# A nanobody against copper resistance protein C

The starting design is a 125-residue nanobody whose three binding loops, CDR1 to CDR3, rest against an acidic, mostly β-strand surface of copper resistance protein C from Halomonadaceae. All structures and binding outcomes here come from computer models, not measurements.

Target: MLRKSFTALALTLVAPLAFAHASLTSSQPADGAELATAPTELVFDFSEGVETSLSQVTLEDEAGQAIEIGALTADASGTHRYRVELPELAPGQYSVEVKVTSVDTHRIEDSLEFTVQPD

Starting binder: DVQLVESGGGLVQPGGSLRLSCAASGRIPSIRPRGWFRQAPGKAREFVVAIKRDEILDDAVSLEGRFTISRDNAKNTVYLQINSLRPEDTAVYYCASFRRRGSGLPSPGGDIDYWGQGTLVTVSS

Backbone model:
């Protein structure tokens, strides 16, 4: 069966290239990650800089309950890299929504999920 | 992995109404849009409407407000209420769950995580 090969990697980025605007290029945790240890932060790389004061990151548990998290702040360890501090997370599934505004004033929406595995 | 199962299609007269259901066999996060595409005979599959959390993604001008999406989280199901049906609404209606990137309308060639098998809606002429 070819379905496993097509599902994992082929469609992570399907945008018309008629527009040059910001996008989320990577995240830690990566979308779909299954983690043995709860992360203490979210790290995002964007294709261009974002205005943190005009941007919003939200975290929900698997029941859809919002979890209080830190502000989006620049991270000098990478070009157009940003981070958010996390509280202690219990095992479970989590969803992250990213709504950012680039320095060019373009809006970007993206999302990812990850799982913290039980001990 | 997750399966989407549509139901509620059928034959209706013009001006009639149908309610389509799409049940998911597993969890889909509330921030992943779930919704509906349709494919009329001889035409490309096109986006109809979706819901993400409480935000509705639609092209209200093209649908003229005749299509209403809703969900029941306890049943892990999304619904499409189709009112004032016209012969041009005849199509196979597909449920989908997908990832939204950017701000444009979804397309069938986009980041679709799961497709349903489709349910046929026929509006008699």
């Amino acid at each position: 069966m070819l379905r496993k090969s097509f599902t994992a990697l082929a469609l992570t980025l399907v945008a018309p290239l008629a527009f040059a605007h910001a996008s989320l290029t990577s995240s830690q945790p990566a979308d779909g990650a299954e983690l043995a240890t709860a992360p203490t932060e979210l790290v995002f790389d964007f294709s261009e800089g974002v205005e943190t004061s005009l941007s919003q990151v939200t975290l929900e548990d698997e029941a859809g309950q919002a979890i209080e998290i830190g502000a989006l702040t620049a991270d000098a360890s990478g070009t157009h890299r940003y981070r958010v501090e996390l509280p202690e997370l219990a095992p479970g599934q989590y969803s992250v929504e990213v709504k950012v505004t680039s320095v060019d004033t373009h809006r970007i929406e993206d999302s990812l999920e990850f799982t913290v595995q039980p001990d | 992995d997750v399966q989407l199962v549509e139901s509620g299609g059928g034959l209706v007269q013009p001006g009639g109404s149908l309610r389509l259901s799409c049940a998911a066999s597993g969890r889909i996060p509330s921030i992943r849009p779930r919704g509906w595409f349709r494919q009329a005979p001889g035409k490309a599959r096109e986006f109809v409407v979706a819901i993400k959390r409480d935000e509705i993604l639609d092209d209200a001008v093209s649908l003229e407000g005749r299509f209403t999406i809703s969900r029941d989280n306890a049943k892990n199901t999304v619904y499409l209420q189709i009112n004032s049906l016209r012969p041009e609404d005849t199509a196979v209606y597909y449920c989908a769950s997908f990832r939204r990137r950017g701000s444009g309308l979804p397309s069938p060639g986009g980041d679709i995580d799961y497709w349903g098998q489709g349910t046929l809606v026929t509006v008699s002429s």

Numbering is sequential along each chain, rather than by an antibody scheme. In CDR1, Ile31 lies against target Ser95, Val96 and Glu97. In CDR2, Lys52 forms salt bridges with target Glu97 and Glu109, and Arg53 with Glu60 and Glu97. In CDR3, Arg99 and Arg101 pair with target Asp31 and Asp110, respectively.

Each trial makes two substitutions in the best design so far and is compared with it.

## Trial 1

Binder Pro29 (CDR1) grazes target Ser95 and Glu113, and Glu55 (CDR2) sits near the similarly charged target Glu109. Should changing proline 29 to aspartate and glutamate 55 to glutamine weaken binding?

Yes, predicted binding is worse, and the starting design stays. The variant has no reliable placement, so its contacts are unknown. Aspartate may loosen the loop and bring unwelcome negative charge.

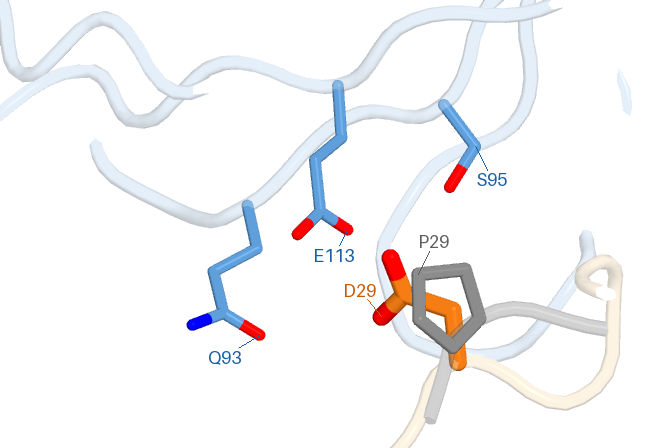
Proline 29 to aspartate, overlaid on the earlier pose near target Gln93, Ser95 and Glu113, with the old side chain gray, the new one orange and target residues blue. Each close-up shows one of several predicted models, with close polar atoms joined by dashes; some don't hold up in repeat predictions, and the text doesn't count them.

## Trial 2

Binder Arg32 (CDR1) hydrogen-bonds to target Ser111, while Leu105 (CDR3) has no lasting contact. Would binding suffer on changing arginine 32 to tyrosine and leucine 105 to arginine?

Yes, it is expected to suffer, and neither is kept. The model cannot place this variant with confidence, so contacts cannot show which substitution is responsible.

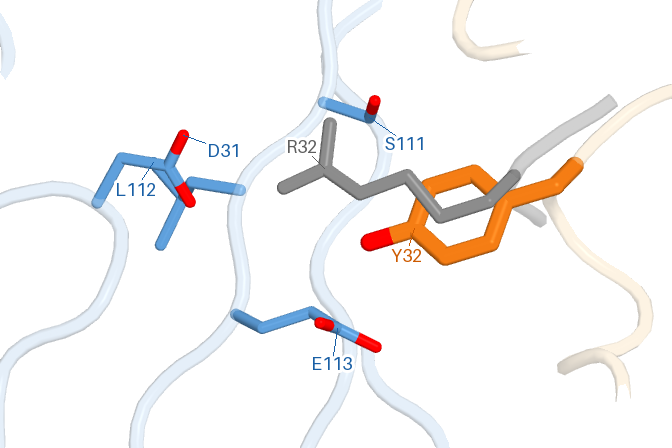
Arginine 32 to tyrosine, with target Asp31, Ser111, Leu112 and Glu113.

## Trial 3

Binder Glu55 lies near target Glu109, and Gly110 (CDR3) makes no persistent contact. How does changing glutamate 55 to arginine and glycine 110 to serine affect affinity?

Predicted affinity decreases, and the pair is dropped. No dependable pose emerges. Arginine might suit Glu109, but target Lys99 is also nearby, and replacing glycine could restrict CDR3.

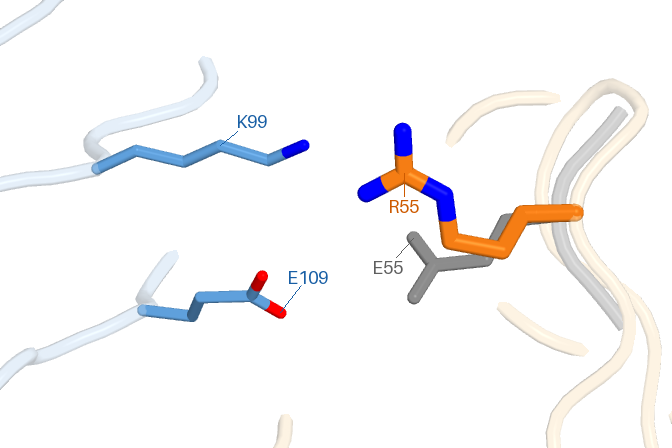
Glutamate 55 to arginine, overlaid on the earlier pose near target Lys99 and Glu109.

## Trial 4

Binder Ile31 covers target Ser95 to Glu97, while Arg99 pairs with target Asp31 and bonds to the Ser111 backbone. Is changing isoleucine 31 to serine and arginine 99 to valine worth pursuing?

No, modelled binding is worse, so the starting design remains. Placement is again uncertain. Serine probably offers too little packing surface, and valine cannot form a salt bridge.

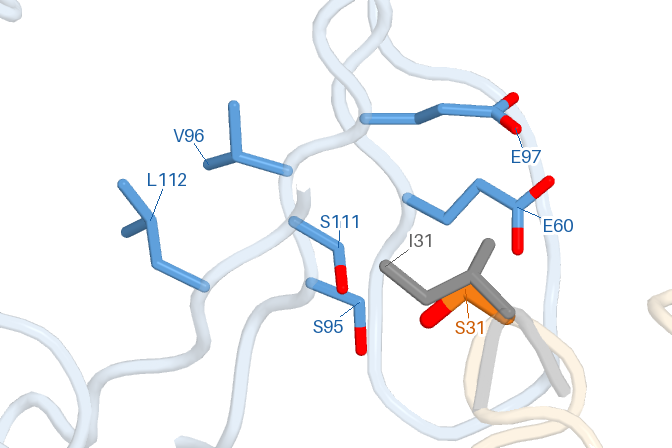
Isoleucine 31 to serine, overlaid on the earlier pose near target Ser95, Val96 and Glu97.

## Trial 5

Neither binder Pro33 (CDR1) nor Ser103 (CDR3) touches the target consistently. Can changing proline 33 to tryptophan and serine 103 to histidine be regarded as beneficial?

Yes, predicted binding is far better, and both are carried forward. Trp33 lies against target Glu109 and hydrogen-bonds to it. His103 bonds to target His21 and rests against His21 and Ile108. Binder Arg101 gains a bond to the target's Ser111 backbone, although Arg32 loses its Ser111 bond and Ile31 its Glu97 contact. Filling two unused positions with rings that both pack and bond plausibly explains the gain, though their shares are unknown.

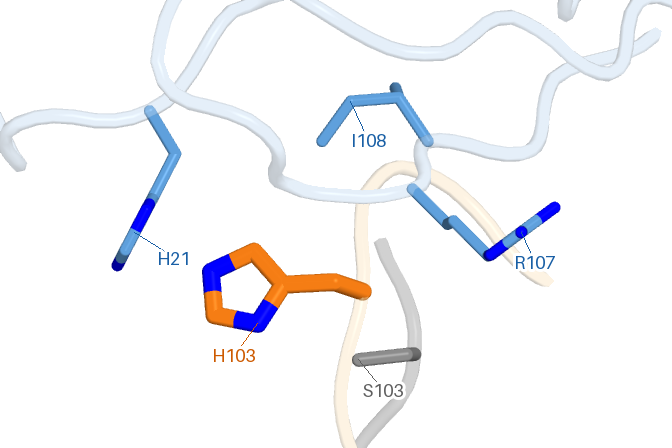
Serine 103 to histidine, with target His21, Arg107 and Ile108.

## Trial 6

Binder Arg32 now forms a salt bridge with target Glu113, and Arg100 (CDR3) both pairs with and lies against target Glu109. Does changing arginine 32 to tyrosine and arginine 100 to leucine damage the interface?

No, it likely benefits predicted binding, and this becomes the best design so far. Tyr32 bonds to Glu113 and packs against it, while Leu100 retains contact with Glu109. Binder Ile31 gains target Ser111 and Glu113, though His103 loses its His21 bond and Arg101 its packing against Asp110. Closer fit may outweigh the lost salt bridges. Tyr32 also featured in trial 2, so its value may depend on accompanying changes.

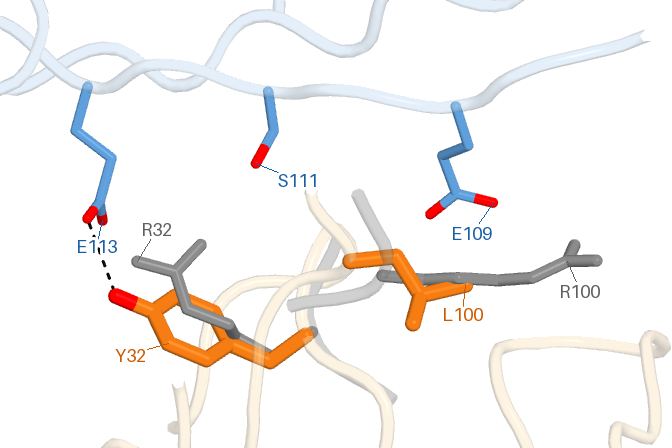
Arginine 100 to leucine and arginine 32 to tyrosine, with target Glu109, Ser111 and Glu113.

## Trial 7

Binder Ser30 (CDR1) hydrogen-bonds to target Glu60, and Leu100 rests on target Glu109. Should changing serine 30 to glycine and leucine 100 to alanine weaken binding?

Yes, computed binding is worse, and both are discarded. Gly30 only brushes Glu60. Ala100 contacts target Glu109 and Asp110 and bonds through its backbone to Ser111, but binder Trp33 loses Glu109. The new contacts apparently fail to repay those losses.

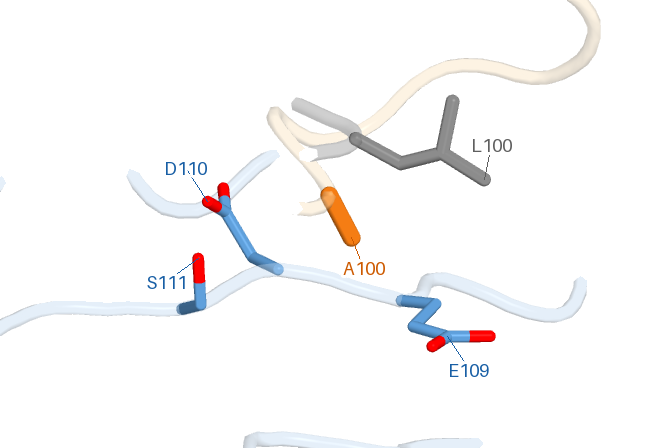
Leucine 100 to alanine, with target Glu109, Asp110 and Ser111.

## Trial 8

Binder Glu55, though near target Glu97 and Glu109, now pairs with target Lys99. Binder Gly102 (CDR3) bonds backbone to backbone with Glu109. Would binding suffer on changing glutamate 55 to tryptophan and glycine 102 to asparagine?

Yes, it is predicted to suffer greatly, and neither is kept. Trp55 merely skims target Arg107, and Asn102 skims Glu109. Binder Trp33 stops packing against Glu109, and Arg53 loses target Glu60. Glycine may permit a close backbone approach that asparagine hinders, and the lost Lys99 pairing could also matter.

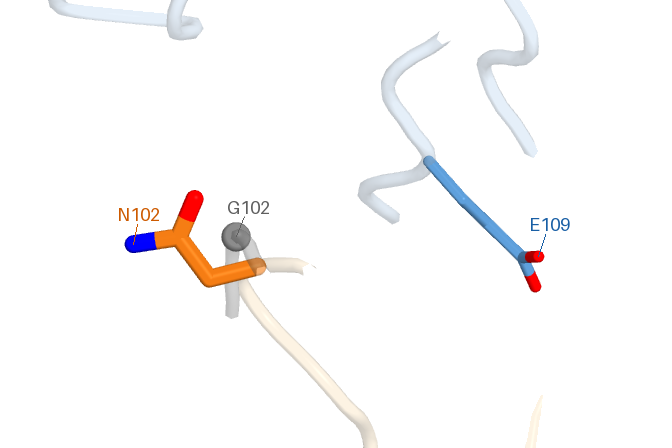
Glycine 102 to asparagine beside target Glu109, with the old binder overlaid on the new pose.

## Trial 9

Binder Ser30 bonds to target Glu60, while Lys52 bridges target Glu97 and Glu109, close to the positive target Lys99. How does changing serine 30 to methionine and lysine 52 to histidine affect affinity?

Predicted affinity falls sharply, and the pair is dropped. Met30 spreads across target Thr58 to Glu60, Ser95 and Glu97 without a hydrogen bond. His52 only bonds to Glu97, and binder Trp33 loses its Glu109 packing. Shorter and mostly neutral, histidine is probably a poor link between two carboxylates.

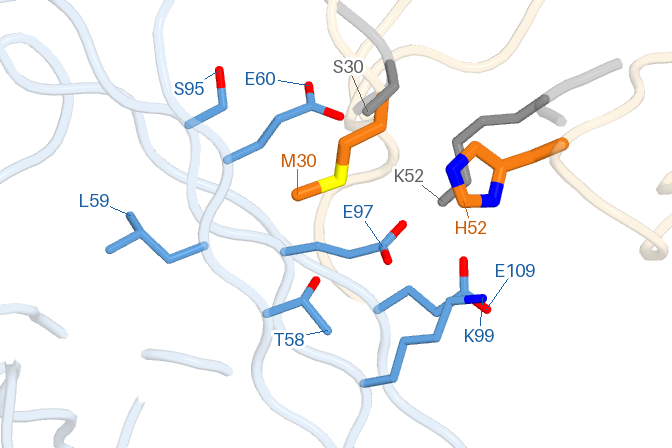
Serine 30 to methionine and lysine 52 to histidine, with target Glu60, Ser95, Glu97 and Glu109.

## Trial 10

Binder Arg27 (CDR1) bonds to the backbone of target Glu62, and Glu55 pairs with target Lys99. Is changing arginine 27 to tyrosine and glutamate 55 to valine worth pursuing?

No, modelled binding is far worse, so neither is retained. Tyr27 hardly reaches target Asp61 and Glu62, and Val55 has no stable contact. Losing two polar links with little in return is the likely cost.

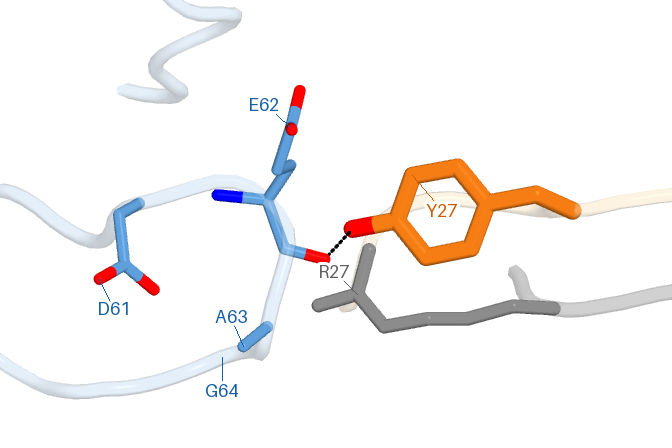
Arginine 27 to tyrosine, with target Asp61, Glu62, Ala63 and Gly64.

## Trial 11

Binder Arg101 pairs with target Asp31 and Asp110 and bonds to the Ser111 backbone, while His103 rests on target His21. Can changing arginine 101 to histidine and histidine 103 to leucine be regarded as beneficial?

No, predicted binding is about the same, and the best design so far stands. His101 bonds to and packs against Asp110, and Leu103 covers target His21 and Ile108. Added packing may offset the lost salt bridges.

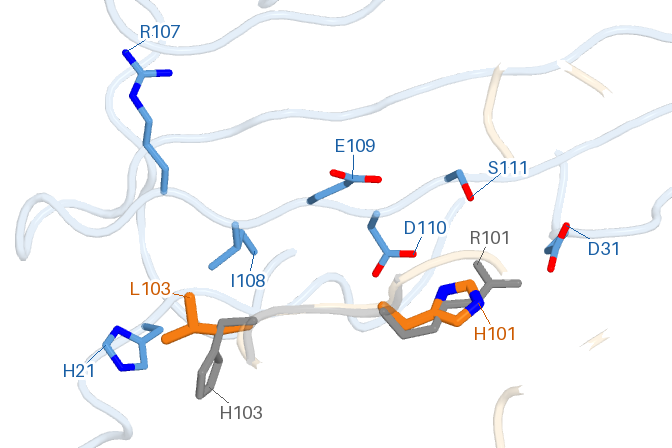
Arginine 101 to histidine and histidine 103 to leucine, with target His21, Asp31, Ile108 and Asp110.

## Trial 12

Binder Ser30 bonds to target Glu60, and Leu100 lies against target Glu109. Does changing serine 30 to tyrosine and leucine 100 to phenylalanine damage the interface?

Yes, binding likely suffers in the model, and both are discarded. Tyr30 bonds to target Thr58 and the Glu97 backbone and packs broadly, but Phe100 scarcely touches Glu109. Binder Trp33 and Gly102 also lose Glu109, suggesting that the added bulk disturbs the fit there.

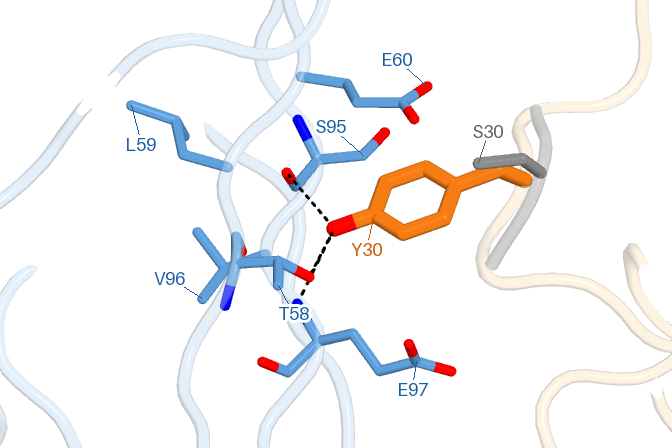
Serine 30 to tyrosine, with target Thr58, Glu60, Ser95 and Glu97.

## Trial 13

Binder Ile31 spans target Ser95, Glu97, Ser111 and Glu113, and Leu100 contacts target Glu109. Should changing isoleucine 31 to leucine and leucine 100 to isoleucine weaken binding?

Yes, computed binding is far worse, and the pair is dropped. Ile100 still contacts Glu109, but Leu31 trades Ser111 and Glu113 for target Glu60 and Val96. Binder Tyr32 and Arg99 lose their bonds to Glu113. With size unchanged, side-chain branching appears to matter.

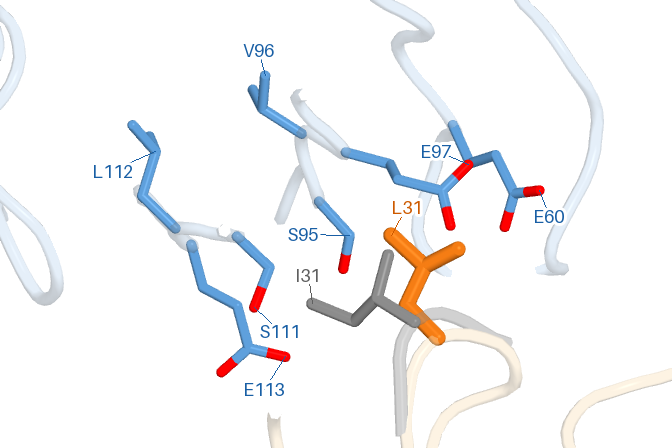
Isoleucine 31 to leucine, with target Glu60, Ser95, Val96, Glu97, Ser111 and Glu113.

## Trial 14

Binder Arg53 bridges target Glu60 and Glu97 near target Lys99, and binder Arg99 bridges target Asp31 and Glu113. Would binding suffer on changing arginine 53 to tyrosine and arginine 99 to lysine?

Yes, it is expected to suffer badly, and neither is kept. Tyr53 makes no lasting contact. The binder's new lysine preserves both pairings, but its Arg101 loses target Asp110. Removing charge at 53 is a plausible cause, though the lysine may contribute.

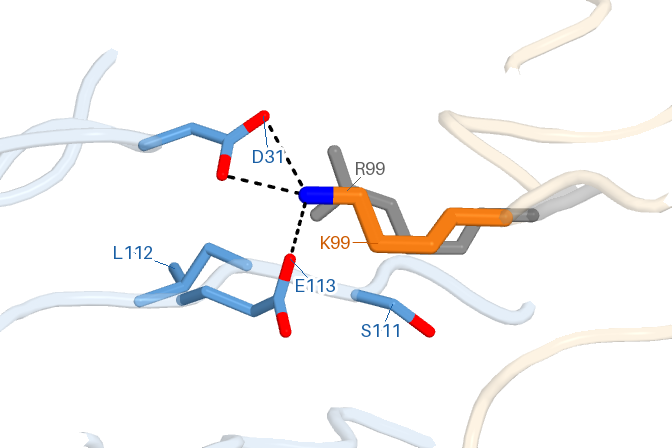
Arginine 99 to lysine, with target Asp31, Ser111, Leu112 and Glu113.

## Trial 15

Binder Ser30 bonds to target Glu60, and Arg99 pairs with target Asp31 and Glu113. How does changing serine 30 to arginine and arginine 99 to lysine affect affinity?

Predicted affinity drops steeply, and both are discarded. Arg30 pairs with Glu60 and the lysine keeps arginine's partners, yet binder Tyr32 loses its Glu113 bond and Arg101 again loses target Asp110. That repeated loss suggests lysine unsettles its neighbours, although neither trial isolates it.

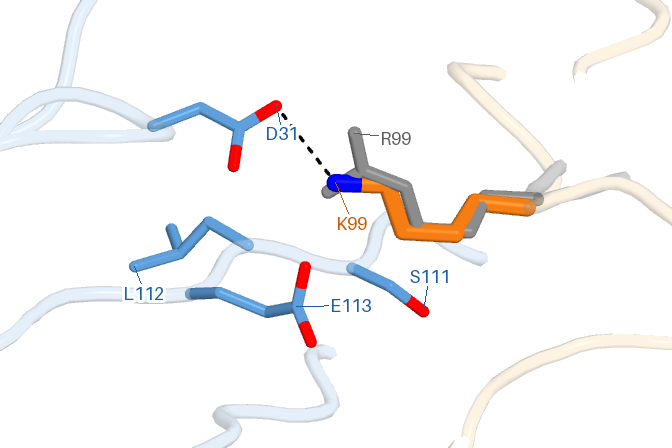
Arginine 99 to lysine near target Asp31, Ser111 and Glu113, with the old binder overlaid on the new pose.

## What the predictions favor

The best design overall comes from trial 6 and carries Tyr32, Trp33, Leu100 and His103. It is predicted to bind far better than the start, with moderate confidence in its interface.

Final binder: DVQLVESGGGLVQPGGSLRLSCAASGRIPSIYWRGWFRQAPGKAREFVVAIKRDEILDDAVSLEGRFTISRDNAKNTVYLQINSLRPEDTAVYYCASFRLRGHGLPSPGGDIDYWGQGTLVTVSS

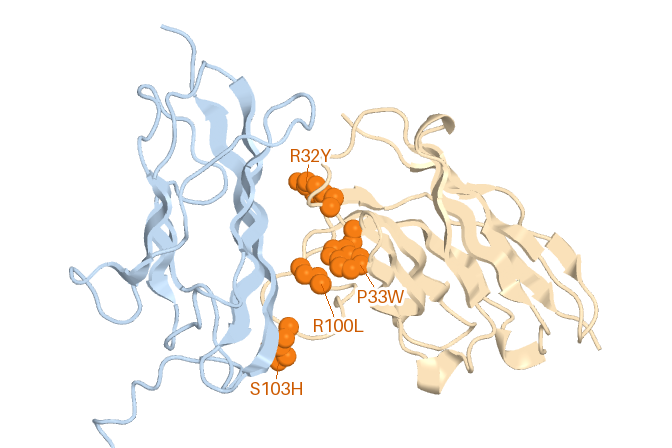
The final complex, with the target pale blue, the binder pale orange and side chains that differ from the start as orange spheres.

The predictions favor positive side chains facing the target's acids: binder Lys52 and Arg53 around Glu60, Glu97 and Glu109, and Arg99 between Asp31 and Glu113. They also favor close packing, with binder Ile31 across two target strands, hydrogen-bonding aromatics at 32 and 33 against Glu113 and Glu109, and Leu100 on Glu109. Binder Gly102 supplies a backbone bond to Glu109, and Arg27 reaches the Glu62 backbone. Positions 101 and 103 look more tolerant, accepting histidine and leucine together.

Because substitutions come in pairs, individual preferences remain inferences. Still, every variant replacing binder Ser30 or Glu55 fares worse in the models. The predictions argue against those replacements, against assuming that similar side chains are interchangeable, and against gaining contacts at the expense of those around target Glu109 and Glu113.